Client: The site centers on a helical phenylalanine, surrounded by residues from both chains of an antibody Fv. The target is a DUF4911 domain-containing protein from Syntrophotalea acetylenica.

Target sequence: MLDKRWYVVSRRDIGYLRFILESYDGLLFMRTVDAATGTIEVGFHPSRRQDALALLHALSDEVGLAPADPPRLTDPPVV

Starting antibody: VH: QVQLQESGPGLVKPSETLSLTCSVSGGSISASVWTWIRQPPGKGLEWVGYILLFGLTKYNPSLKSRITISVAPSKNHFSLELTSMTAADTAVYYCARLTRSEDADSDYWGQGTLVTVSS VL: DIVMTQSPVSLPVTPGEPASISCNSSQSLLYDEGNRLLDWYLQKPGQSPKLMIYLASERAFGVPDRFSGSGSGTDFTLKISRVEAEDVGVYYCMQFLKLPLTFGPGTRVDIK

Consultant: That is Phe19. I label antibody residues heavy or light, numbering sequentially along each chain; unlabelled residues are the target's. All structures and binding effects here are computed, not measured.

Client: What is the net effect of heavy L53Y on the starting design?

Consultant: A predicted loss in binding. Heavy Leu53, in CDR-H2, rests against Leu55 and Ala58 and makes a backbone hydrogen bond to Tyr24. The bulkier tyrosine variant has no reliable pose, so the cause is unclear.

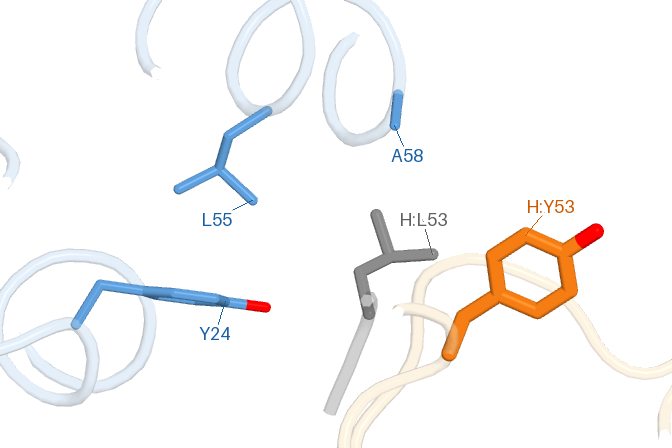
Heavy L53Y is overlaid on the earlier pose near Tyr24, Leu55 and Ala58, with the old side chain gray, the new one orange and target residues blue. In every panel, a dashed line is a polar contact in that particular model; the text follows the consensus of the predictions, so the two can differ.

Client: Is heavy L56R+E102N with light E58K+F96I harmful or helpful?

Consultant: Very harmful, the prediction suggests. Beforehand, heavy Leu56 touches Ser23 and Tyr24, heavy Glu102 hydrogen-bonds to Ser10 and Asp13, light Glu58 pairs with Arg12, and light Phe96 meets Phe19. Lysine may repel Arg12, but the variant cannot be placed confidently, and no mutation is isolated.

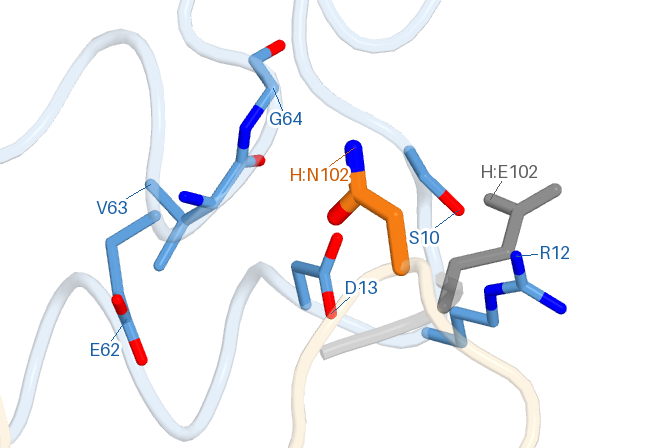
Heavy E102N is shown with Ser10, Arg12, Asp13 and Glu62.

Client: Would you keep or drop heavy K58H with light Y54Q?

Consultant: Drop it; predicted binding suffers. Heavy Lys58 bonds to the Ser23 backbone and forms a salt bridge with Asp25, while framework residue light Tyr54 grazes Arg12. A shorter, mostly neutral histidine might forfeit that bridge, though the new pose is uncertain.

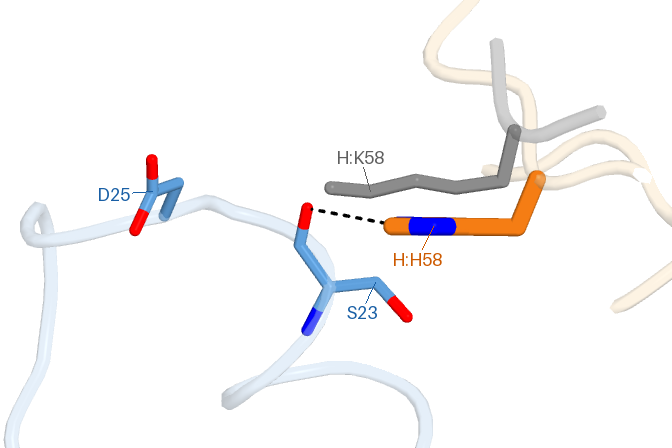
Heavy K58H is shown with Ser23 and Asp25.

Client: What is the net effect of heavy L53Y+L56V with light N35I+L37Y?

Consultant: A predicted gain, making this the current lead. In CDR-L1, two marginal positions engage: light Ile35 lies against Ile14 and Gly15, and light Tyr37 covers Gly15 and hydrogen-bonds to Arg18. Heavy Tyr53 and heavy Val56 keep their Tyr24 contacts but give up Leu55 and Ser23, respectively. Since heavy L53Y alone is unfavorable, the light mutations plausibly supply the gain, though neither is isolated.

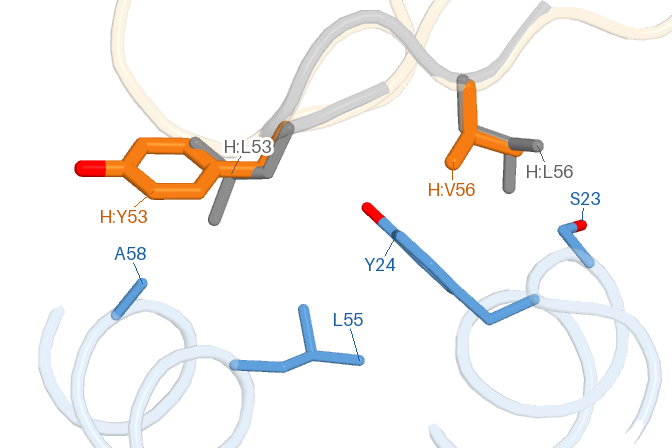
Heavy L53Y+L56V is shown with Ser23, Tyr24, Leu55 and Ala58.

Client: Does heavy R100K with light Y37V harm or help that lead?

Consultant: It apparently harms modelled binding. In CDR-H3, heavy Lys100 touches Tyr16 as the arginine does, but light Val37 reaches neither Gly15 nor Arg18. That loss may be responsible, although CDR-H3 hydrogen bonds to Ser10, Asp13 and Glu62 also disappear.

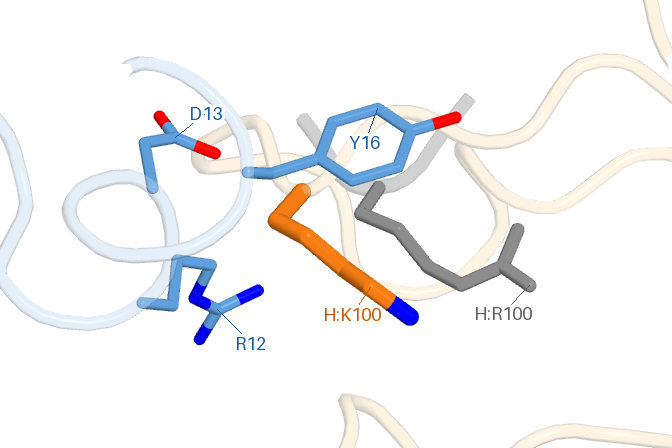
Heavy R100K is shown with Arg12, Asp13 and Tyr16.

Client: Would you keep heavy L52G+Y53W+R100G with light L97F?

Consultant: Drop it; expected binding suffers badly. The glycines remove side chains lying against Tyr24 and Tyr16 and may loosen their loops. Meanwhile, larger residues replace heavy Tyr53, beside Ala58, and light Leu97, which skims Arg18. Without a dependable pose, I cannot divide the blame.

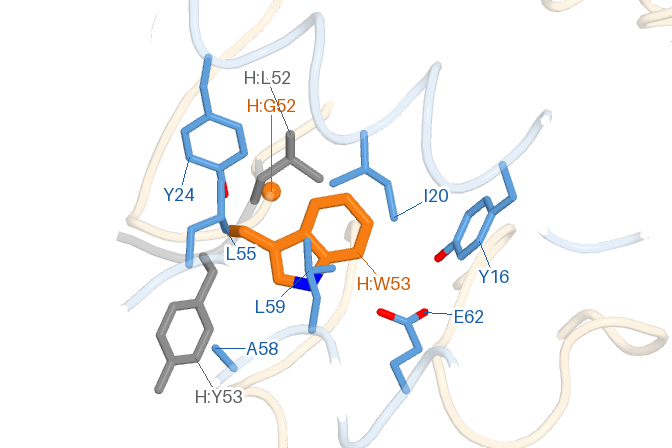
Heavy L52G+Y53W is overlaid on the earlier pose near Ile20, Tyr24, Leu55 and Ala58.

Client: What does heavy S32V with light Y37F do overall?

Consultant: It gives a predicted net loss. Both mutations remove a hydroxyl. Heavy Val32, in CDR-H1, still touches Glu62, and light Phe37 touches Gly15 and Arg18, but the hydrogen bonds to both charged residues go. Extra packing elsewhere seemingly cannot compensate.

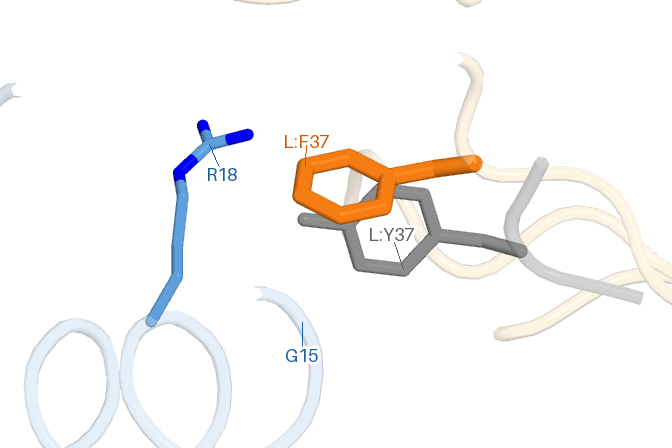
Light Y37F is shown with Gly15 and Arg18.

Client: Is light Y37E harmful or helpful?

Consultant: Neither, by prediction. Light Glu37 retains Gly15 and replaces the hydrogen bond to Arg18 with a salt bridge. This suggests that a polar partner for Arg18 matters more than a ring. The current lead keeps its tyrosine.

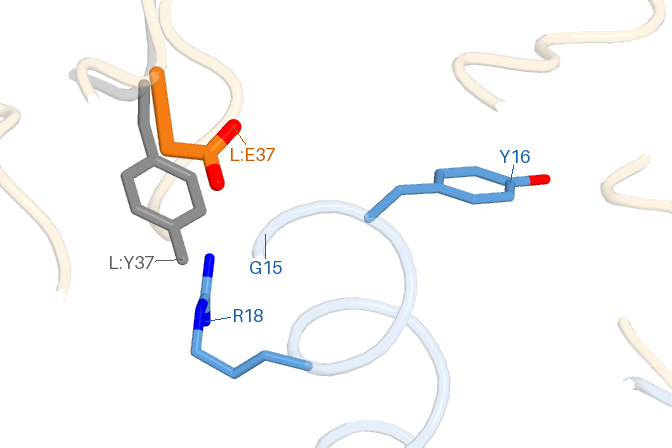
Light Y37E is shown with Gly15, Tyr16 and Arg18.

Client: Keep or drop heavy V56Q?

Consultant: Drop it; computed binding weakens. Glutamine trades valine's packing against Tyr24 for a hydrogen bond to Asp25, and CDR-H3 loses bonds to Ser10 and Glu62. Nonpolar contact with that ring seems the more valuable.

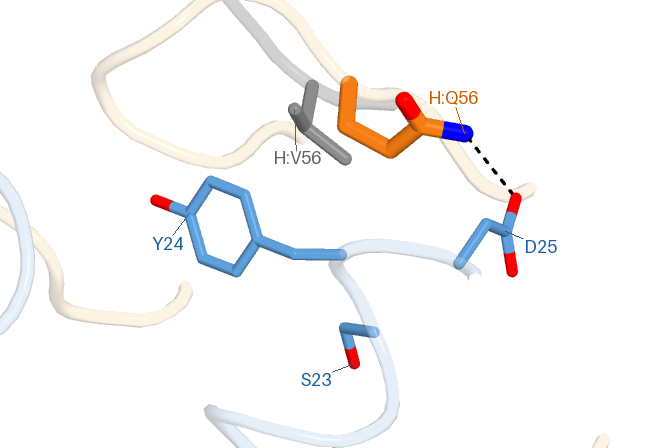
Heavy V56Q is shown with Ser23, Tyr24 and Asp25.

Client: What is the net effect of light F96W?

Consultant: A gain in predicted binding, so it joins the current lead. In CDR-L3, light Phe96 meets only Phe19, whereas tryptophan spans Gly15, Tyr16 and Phe19. Glycine's lack of a side chain probably leaves room for the broader ring. Heavy Thr99 and light Tyr37 also gain hydrogen bonds, to Tyr16 and the Gly15 backbone respectively.

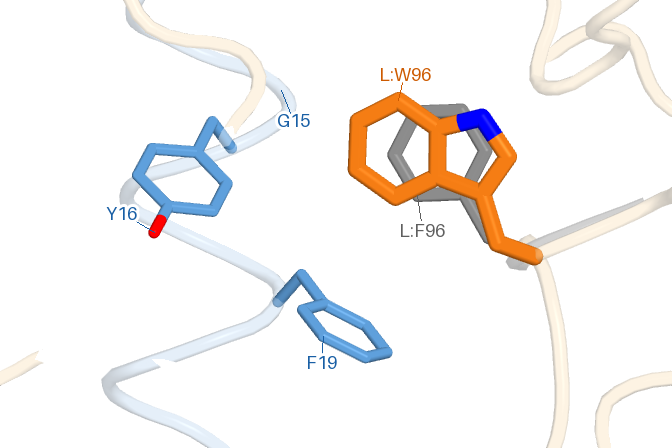
Light F96W is shown with Gly15, Tyr16 and Phe19.

Client: Is heavy V56Y with light L101P harmful or helpful?

Consultant: Severely harmful, as modelled. The lead has heavy Val56 against Tyr24 and light Leu101 against Phe19. Tyrosine might crowd the first contact and proline distort CDR-L3, but no trustworthy pose supports either guess.

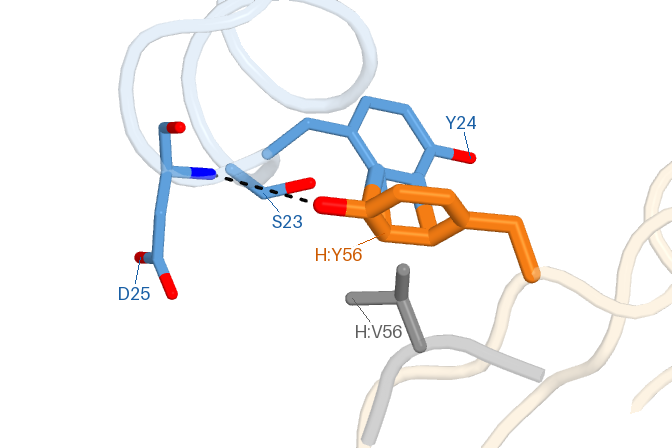
Heavy V56Y is shown with Ser23, Tyr24 and Asp25.

Client: Would you keep heavy Y50M+L52M?

Consultant: Keep it as the current lead; predicted binding improves. In CDR-H2, heavy Met50 retains Phe19 but loses tyrosine's hydrogen bond to Ser23. Heavy Met52 adds Ile20 and Ser23 to leucine's Tyr24 contact. Flexible nonpolar chains may fit this helix better, though the credit belongs to the pair.

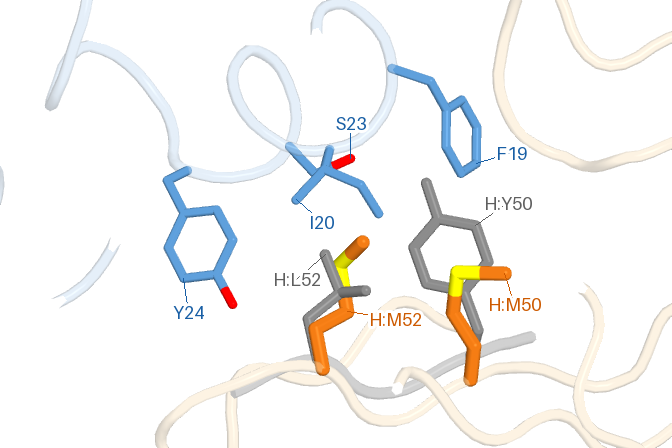
Heavy Y50M+L52M is shown with Phe19, Ile20, Ser23 and Tyr24.

Client: What net change comes from heavy E102S?

Consultant: None is predicted, so the glutamate stays. Serine gives up contacts with Ser10 and Arg12 but replaces a like-charge encounter with Asp13 by an extra hydrogen bond. The effects may cancel.

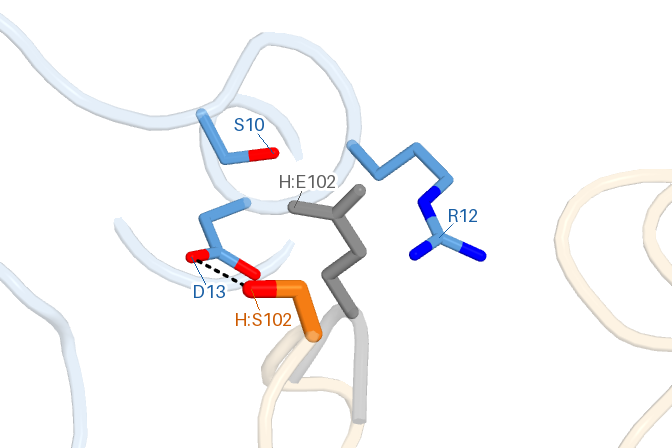
Heavy E102S is shown with Ser10, Arg12 and Asp13.

Client: Does heavy R100N harm or help?

Consultant: It appears to harm predicted binding. Arginine lies against Tyr16, while asparagine merely brushes Asp13. Neighboring heavy Thr99 also loses its hydrogen bond to Glu62, so the cost may be indirect.

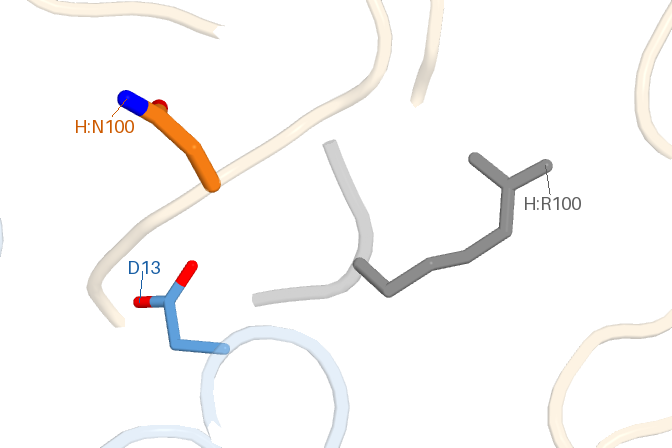
Heavy R100N is shown near Asp13, with the earlier antibody overlaid on the new pose.

Client: Keep or drop heavy S32K with light Y37W?

Consultant: Drop it; expected binding falls sharply. Heavy position 32 hardly reaches Glu62 either way. Light Trp37 still touches Gly15 but loses tyrosine's bonds to that backbone and to Arg18, and light Ile35 comes away from Ile14 and Gly15. I suspect the tryptophan, though it is not isolated.

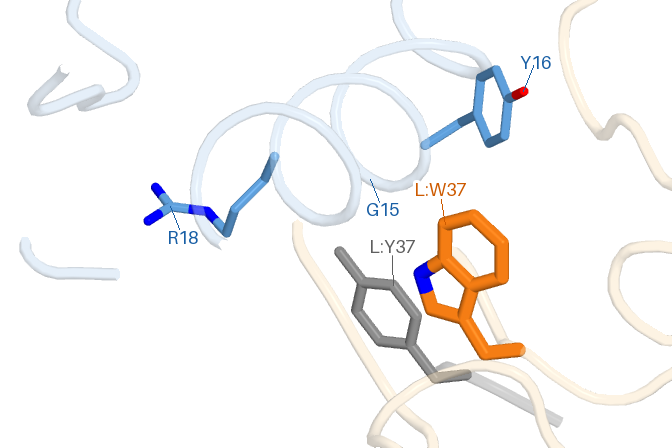
Light Y37W is shown with Gly15, Tyr16 and Arg18.

Client: What is the net effect of heavy R100H?

Consultant: Essentially none in the prediction, so arginine stays. Histidine only skims Arg12, Asp13 and Tyr16. Losing close contact with Tyr16 therefore seems insufficient to explain the asparagine result.

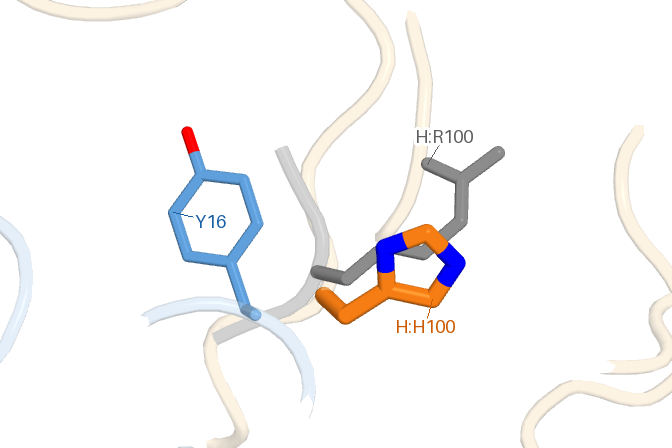
Heavy R100H is shown with Tyr16.

Client: Which design comes out best, and what does this target want?

Consultant: The best carries heavy Y50M+L52M+L53Y+L56V and light N35I+L37Y+F96W. It has a confidently modelled interface and far better predicted binding than the start.

Its sequence: VH: QVQLQESGPGLVKPSETLSLTCSVSGGSISASVWTWIRQPPGKGLEWVGMIMYFGVTKYNPSLKSRITISVAPSKNHFSLELTSMTAADTAVYYCARLTRSEDADSDYWGQGTLVTVSS VL: DIVMTQSPVSLPVTPGEPASISCNSSQSLLYDEGIRYLDWYLQKPGQSPKLMIYLASERAFGVPDRFSGSGSGTDFTLKISRVEAEDVGVYYCMQWLKLPLTFGPGTRVDIK

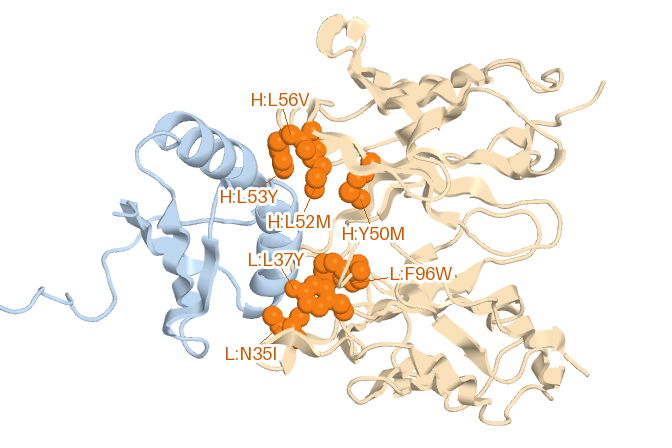
The final complex shows the target in pale blue, the antibody in pale orange and the changed side chains as orange spheres.

Consultant: The predictions favor broad nonpolar cover of the Phe19 helix. That means a large aromatic at light 96, leucines at light 99 and 101, light Ile35 over Ile14 and Gly15, and flexible methionines at heavy 50 and 52. A compact hydrophobe at heavy 56 meets Tyr24, while heavy Tyr53 and heavy Phe54 cover Leu55 and Ala58.

Around that core, they favor partners for the target's charges: tyrosine or glutamate at light 37 for Arg18, light Glu58 for Arg12, heavy Lys58 for Asp25, and hydroxyl-bearing heavy Tyr53 and heavy Thr99 for Glu62. Heavy 102 tolerates serine, and heavy 100 histidine.

They disfavor glutamine at heavy 56, asparagine at heavy 100, and heavy L53Y alone in the starting design. More tentatively, since these come only in combinations, they argue against leaving Arg18 without a polar partner at light 37, reversing the charge facing Arg12, and replacing contact residues with glycine or proline.